User: The target is a DUF4219 domain-containing protein from the rust fungus Austropuccinia psidii MF-1, possibly just one domain of it.

Target sequence: MNEKTLEIKDISSIPILDGTNYGHWQMRMKIYLRSRDLLDVCEKSRINDASTSASNRWSKASFEAINIITTRLTERVFREIINSETIENSHLLWSKISEQYASKRAVNRGRV

Starting nanobody: QVKLEESGGGLVQAGRSLRLSCAASEHISDFILMGWFRQAPGKERESVAVINTRLSMISYADSVKGRFTISRDNAKKTLYLQMNSLKPEDTAVYYCAAELRTGIASWSWGQGTQVTVSS

Folding the sequences together gives this model.
């Protein structure tokens, strides 16, 4: 089974999230994660009735995604986002980053 | 300016071991990623072993997994690569490199050390 390795030149193209650049960070991170087949474990929660094999693939991909994401955070963002839950679950990590740093406009909900 | 200096390369017979060292001018905690890279003649430079310094998570290239071990000594500001069961295809210039924690993502590279593995 092939394991994916951090590739320095590809990872470095993703800016470091500092709270002012979420849109740029998110766009490049999604592209990279998708190219590695890691985006689904960030955007979707684990399937509860998955086979043992599917559960193991999810966990491996989840840890790979967390490793990649954490290299692209400032120390301040890392401290705000990483805890006992997000360190073990890429979907929770991804969701917390979105919750904390994405712009929200309740009045302009349909504006995209 | 961060400086990285590799040592420990040389000529070695297949099946033998080498240990590379990389001395850094700064504390390893000042880096985001740090690791070993290699470039064989006519090939692109590839990552060999990289550590995410915040999580202490290590990634190895498939070709070296189980044979190479990255480690560090924070007190000595030194990164190591233990290379066991060396093969002729491990012949390359080995570089130590680190990504700085500062706001502009930038990499510092060592000068490289030659590793040659003979049959």
């Amino acid at each position: 089974m092939n394991e994916k390795t951090l590739e320095i030149k590809d990872i470095s193209s993703i800016p470091i999230l500092d709270g002012t650049n979420y849109g740029h960070w998110q766009m490049r991170m999604k592209i990279y994660l998708r190219s590695r087949d890691l985006l689904d474990v960030c955007e979707k929660s684990r399937i509860n009735d998955a086979s043992t094999s599917a559960s193991n693939r999810w966990s491996k991909a989840s840890f790979e995604a967390i490793n990649i994401i954490t290299t692209r955070l400032t120390e301040r963002v890392f401290r705000e986002i990483i805890n006992s839950e997000t360190i073990e679950n890429s979907h929770l990590l991804w969701s917390k980053i979105s919750e904390q740093y994405a712009s929200k406009r309740a009045v302009n909900r349909g504006r995209v | 300016q961060v400086k990285l200096e590799e040592s420990g390369g040389g000529l070695v017979q297949a099946g033998r071991s080498l240990r590379l060292s990389c001395a850094a001018s700064e504390h390893i905690s000042d880096f985001i990623l740090m690791g070993w890279f290699r470039q064989a003649p006519g090939k692109e430079r590839e990552s060999v072993a990289v550590i995410n310094t915040r999580l202490s998570m290590i990634s190895y290239a498939d070709s070296v997994k189980g044979r190479f071990t990255i480690s560090r000594d924070n007190a000595k500001k030194t990164l190591y690569l233990q290379m066991n069961s060396l093969k002729p295809e491990d012949t390359a210039v080995y570089y130590c490199a680190a990504e700085l924690r500062t706001g502009i993502a930038s990499w510092s590279w060592g000068q490289g050390t030659q590793v040659t593995v003979s049959s």

Where is the site?

Advisor: It spans the target's N-terminal stretch, including T5, L6, I8 and S12, and a mostly helical surface from F63 to I87. Numbering is sequential along each chain, without an antibody scheme. All structures and outcomes here are computed, so experiments might show different effects.

User: What does L55F do in the binder's CDR2?

Advisor: Predicted binding is much weaker. Leucine rests against target T70, F78 and I87, whereas the phenylalanine variant has no reliable docked structure. The rigid ring may be too bulky for this largely hydrophobic patch.

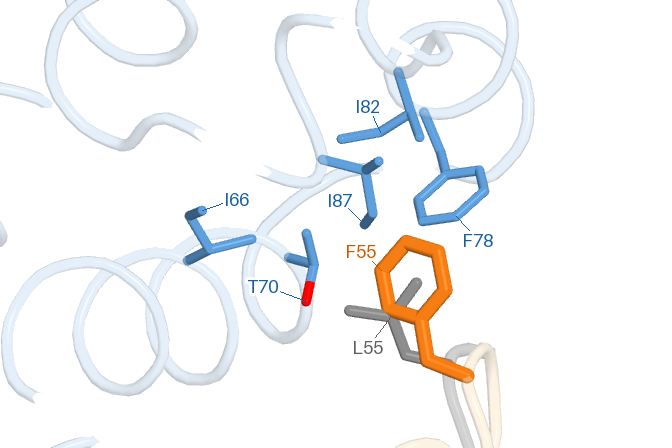
L55F near target T70, F78 and I87, with the old side chain gray, the new one orange and target residues blue. These views use one predicted model apiece and draw its polar contacts as dashes; the text follows the consensus of the predictions, so the two can differ.

User: And N52R, in the same loop?

Advisor: Predicted affinity falls sharply. Asparagine hydrogen-bonds to target N67, including its backbone, and to T70, while touching T71. With arginine the binder cannot be placed with confidence, suggesting that a long, charged chain cannot reproduce these short-range bonds.

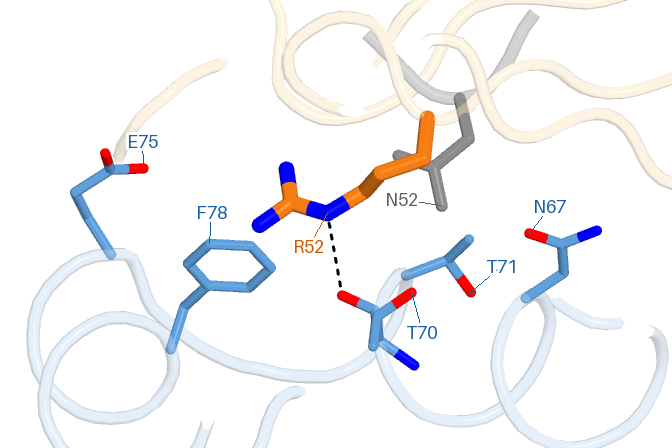
N52R with target N67, T70 and T71.

User: What about L55I?

Advisor: This mutation is predicted to boost binding, and the variant becomes the incumbent, the best design so far. Isoleucine keeps target F78 and I87 and trades contact with T70 for N67. It is as hydrophobic as leucine but branches nearer the backbone, a shape that may fit better.

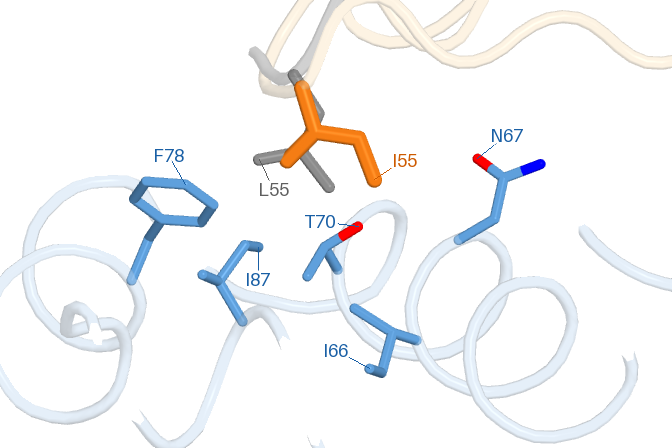
L55I among target N67, T70, F78 and I87.

User: How do R54N and I55T in CDR2 fare with W107Y in CDR3?

Advisor: Predicted binding is far weaker. N54 keeps arginine's hydrogen bonds to the backbone of target T70 and L73 but loses its salt bridge to E75. T55 no longer reaches target I87, and Y107 lacks tryptophan's hydrogen bond to target S12. The binder shifts, gaining some packing elsewhere while its R101 also loses target E75. Lost charge pairing could matter, but no mutation is isolated.

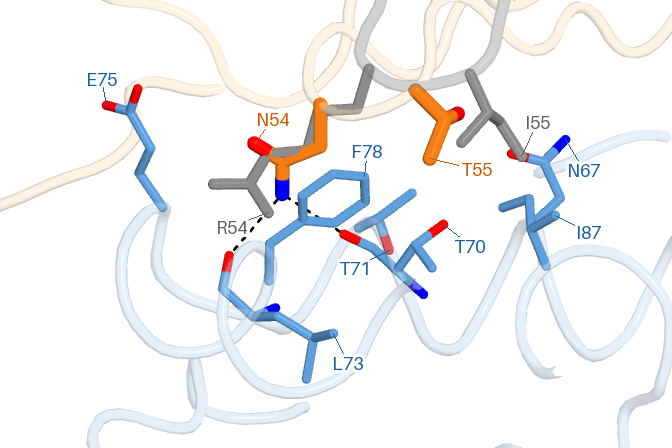
R54N and I55T near target T70, L73, E75 and F78.

User: What happens with V50M, R54V and W107S?

Advisor: They are predicted to diminish binding greatly, leaving no trustworthy pose. Binder V50, in CDR2, has no steady target contact to lose. Valine cannot supply R54's polar bonds, and serine lacks the ring that W107 lays against target I8. Any of the three could contribute.

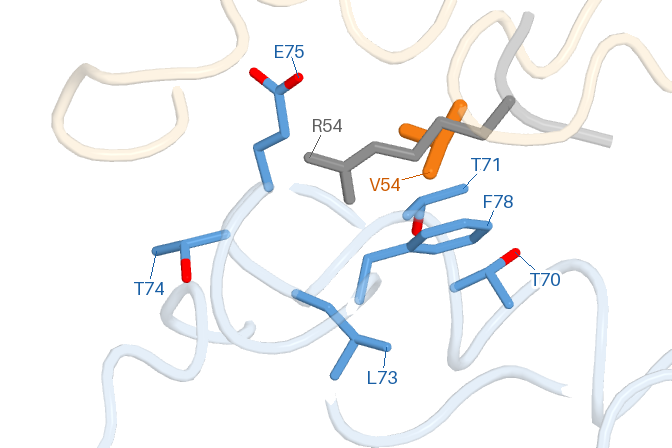
R54V with target T70, L73, E75 and F78.

User: And I32V in CDR1, with S56G and M57I in CDR2?

Advisor: Predicted affinity falls. Binder position 32 still touches target T71, and 56 has no lasting contact either way. I57 keeps target N67 but loses methionine's contact with F63, while binder E44 gains a salt bridge to target K9. Shorter reach at 57 or a looser loop from glycine might explain the drop.

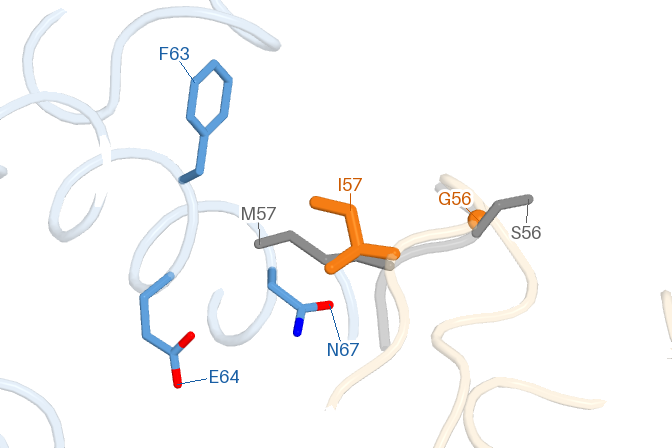
M57I and S56G near target F63, E64 and N67.

User: What does I104Q do in CDR3?

Advisor: Predicted binding is essentially unchanged, so the incumbent stays. Neither side chain steadily touches the target, which probably explains why a polar residue can replace a hydrophobic one.

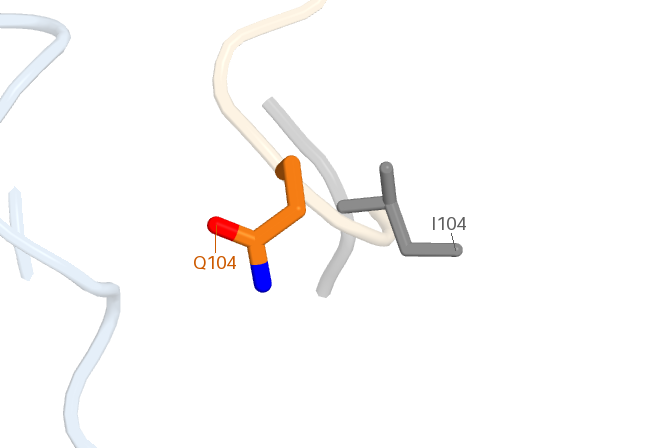
I104Q, with no target residue near enough to draw.

User: How about L33M in CDR1, with R54S and M57W?

Advisor: Predicted affinity drops steeply. M33 keeps target T71 and adds I8, and W57 retains target F63 and N67. S54 still touches target F78 but loses the backbone hydrogen bonds and the E75 salt bridge. That makes R54S the likeliest cause, though it is not tested alone.

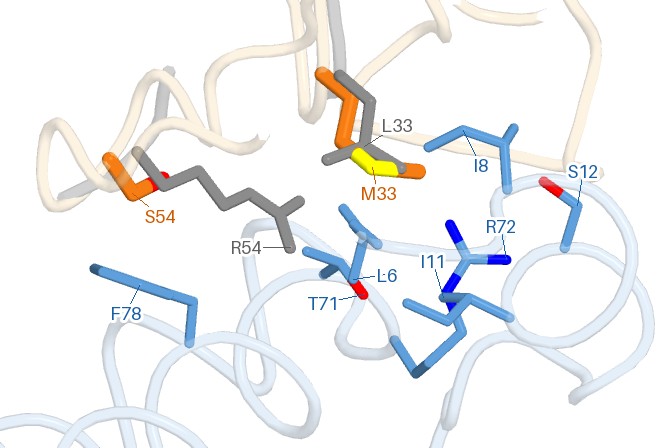
R54S and L33M with target I8, T71 and F78.

User: And A105G in CDR3?

Advisor: Predicted affinity holds steady, and the mutation is not kept. Alanine only grazes target S12 and R72, and glycine only S12, so the methyl group seems dispensable. Binder D62 picks up a contact with target K4, without evident benefit.

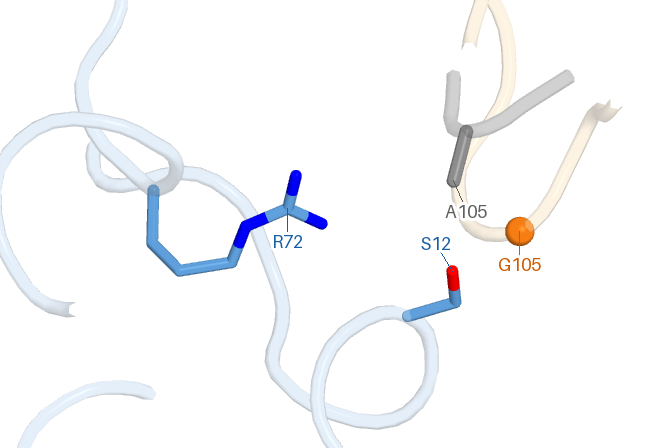
A105G beside target S12 and R72.

User: What about W107F?

Advisor: Predicted binding is about the same, and the incumbent stands. Phenylalanine gives up the hydrogen bond to target S12 but lies against both I8 and S12. Aromatic packing may therefore matter more here than that bond.

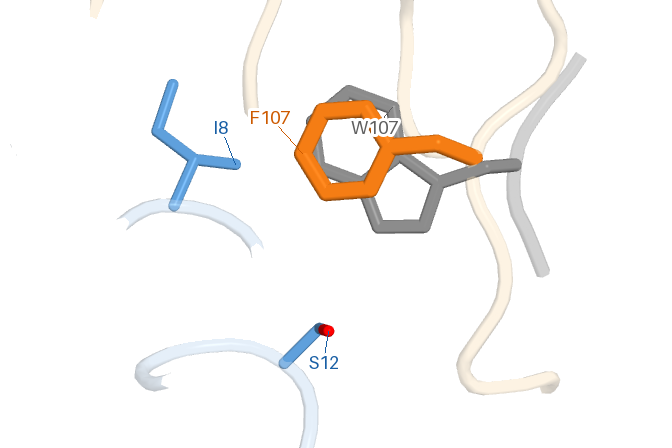
W107F beside target I8 and S12.

User: What does G103E do in CDR3?

Advisor: It leaves predicted affinity level and is not adopted. Both residues merely brush target I16, so the added charge seems to find no partner. A new hydrogen bond from binder S47 to target E7 brings no clear gain.

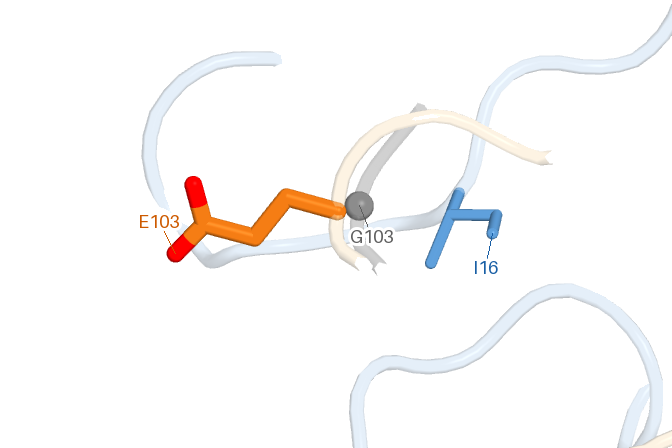
G103E near target I16.

User: And N52H with R54Q?

Advisor: The pair is predicted to diminish binding severely, and no dependable complex emerges. Both replacements can hydrogen-bond, but histidine is bulkier than asparagine, and neutral glutamine cannot form a salt bridge with target E75. Polarity alone appears insufficient.

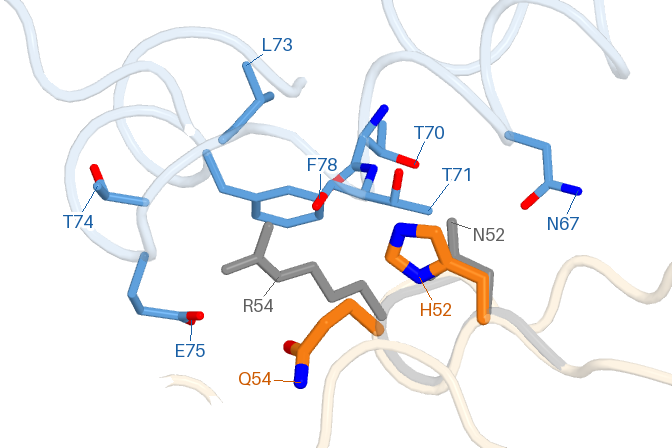
R54Q and N52H, overlaid on the earlier design's pose, near target N67, T70, L73 and E75.

User: How does N52K fare?

Advisor: Predicted binding is much weaker, with the binder's placement uncertain. Like arginine, lysine is long and positive, and its side chain only donates hydrogen bonds. Asparagine's compact amide both donates and accepts, which plausibly suits target N67 and T70.

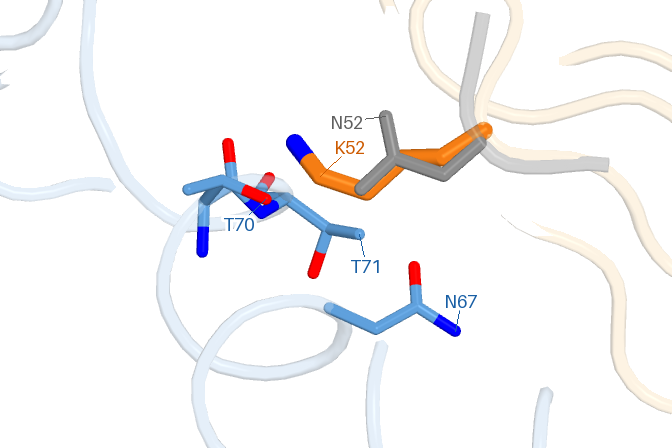
N52K, overlaid on the earlier design's pose, with target N67, T70 and T71.

User: What about M57Y, G103Q and W107F together?

Advisor: Predicted affinity hardly moves, so none is carried forward. Y57 touches target N67 but not F63, Q103 skims target I16, and F107 again rests on target I8 and S12. The set seems tolerated, although opposing effects could cancel.

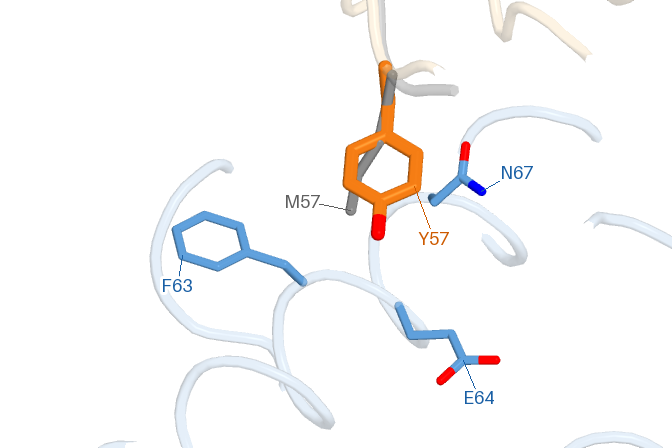
M57Y near target F63, E64 and N67.

User: And N52G and R54K, with E99F in CDR3?

Advisor: Predicted affinity falls a long way, and there is no convincing pose. Glycine removes the amide at 52, lysine keeps the charge at 54 but has fewer hydrogen-bond donors, and phenylalanine cannot replace E99's salt bridge to target R72. Their separate costs are unknown.

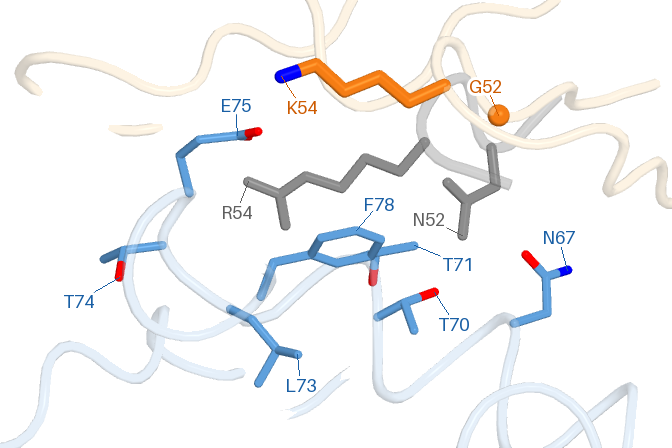
R54K and N52G, overlaid on the earlier design's pose, near target N67, T70, L73 and E75.

User: What does M57Y do alongside I58T in CDR2?

Advisor: Predicted binding is stronger, making this variant the incumbent. Y57 covers target F63 and N67, as methionine does, and adds E64. Binder S47 also gains contact with target T5, while position 58 has no steady contact before or after. The broader ring may help, but the earlier variant containing M57Y shows no gain, so tyrosine alone cannot take the credit.

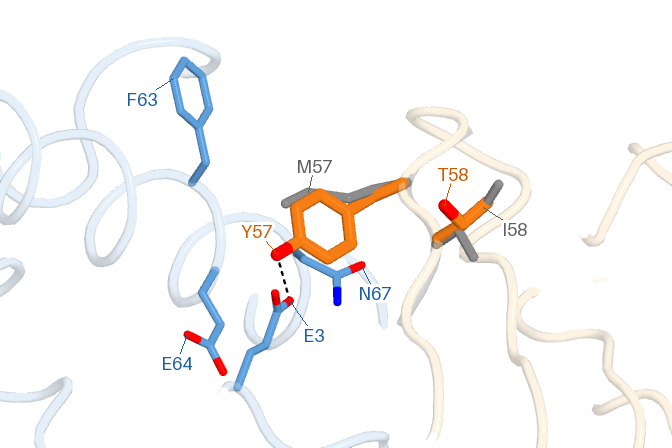
M57Y and I58T with target E3, F63, E64 and N67.

User: How about S56D, I104Q and A105G?

Advisor: Predicted affinity rises, and all three enter the incumbent. D56 makes no steady target contact, while Q104 and G105 now just brush target I16. These contacts do not explain the gain. I104Q and A105G are each neutral on the previous incumbent, so S56D or the combination may act indirectly, perhaps through loop shape.

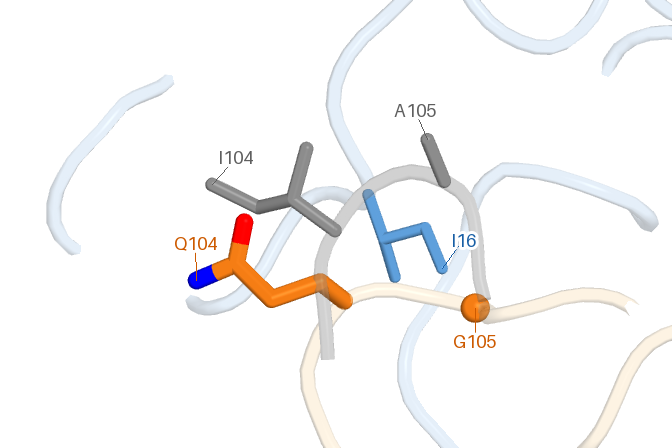
I104Q and A105G near target I16.

User: And I32V with T58V?

Advisor: Predicted binding is comparable, and the incumbent remains. V32 preserves the contact with target T71, and V58, like threonine, makes no regular contact, so its missing hydroxyl appears unimportant. Binder K65 comes near the like-charged target K60 without an obvious penalty.

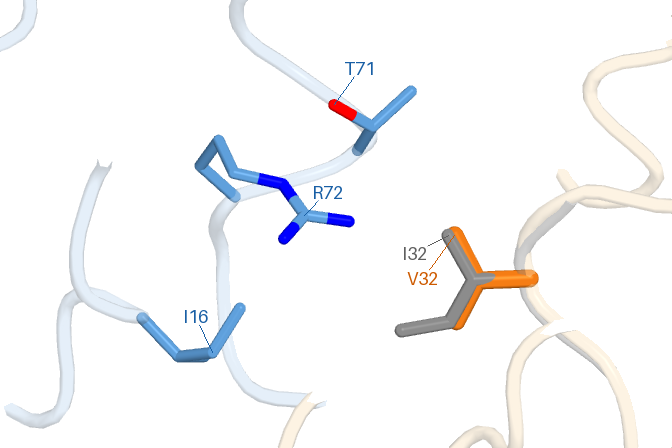
I32V with target I16, T71 and R72.

User: What does G103N do?

Advisor: Predicted affinity stays much the same, so glycine is retained. Asparagine makes only the same glancing contact with target I16, consistent with a tolerant position at the interface's edge.

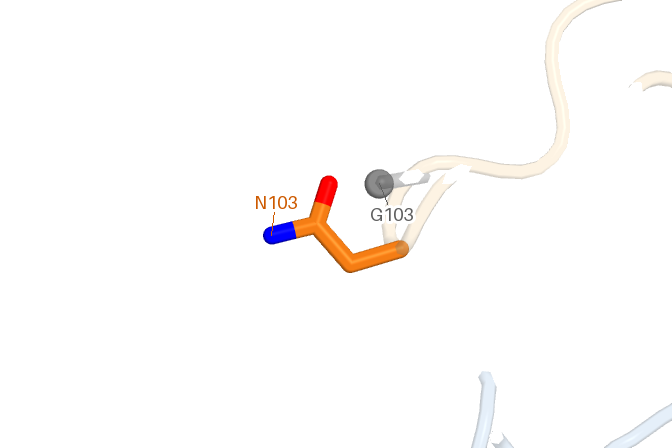
G103N, with no target residue close enough to be shown.

User: Which design is best overall?

Advisor: The incumbent carrying L55I, S56D, M57Y, I58T, I104Q and A105G. Its predicted binding is far stronger than the starting design's, and its interface is modelled with confidence.

Final sequence: QVKLEESGGGLVQAGRSLRLSCAASEHISDFILMGWFRQAPGKERESVAVINTRIDYTSYADSVKGRFTISRDNAKKTLYLQMNSLKPEDTAVYYCAAELRTGQGSWSWGQGTQVTVSS

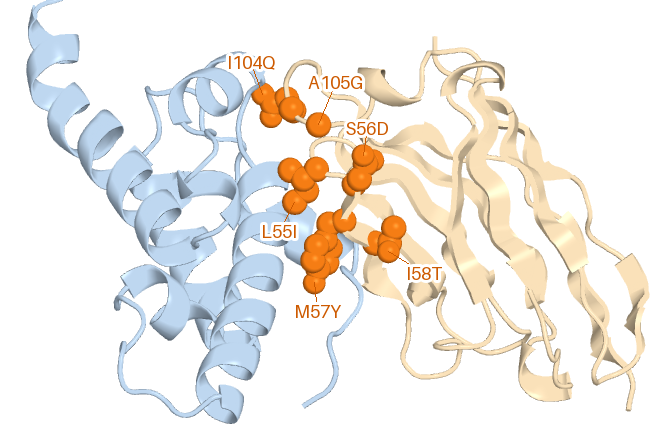
The whole final complex, with the target pale blue, the binder pale orange and side chains that differ from the start as orange spheres.

User: So what does this target want from a binder?

Advisor: The predictions favor a closely fitted CDR2. Binder N52 supplies a compact amide for target N67 and T70, while R54 reaches the backbone of target T70 and L73 and the charge of E75. Every variant altering either is predicted to bind far more weakly, although R54 is never changed alone. Position 55 suits a branched aliphatic side chain, preferably isoleucine, against target I66, N67, F78 and I87. Tyrosine fits at 57, spanning target F63, E64 and N67 and, in the final model, hydrogen-bonding to E3.

Around that core, the models favor tryptophan or phenylalanine at binder 107, which joins framework F37 and W109 against target I8. Binder I32 and L33 cover target T71, and binder E99 and R101 pair with target R72 and E75, though their individual value is untested. Binder positions 103 to 105 tolerate the changes tried. The predictions argue against long positive side chains at 52, phenylalanine at 55, and giving up arginine at 54.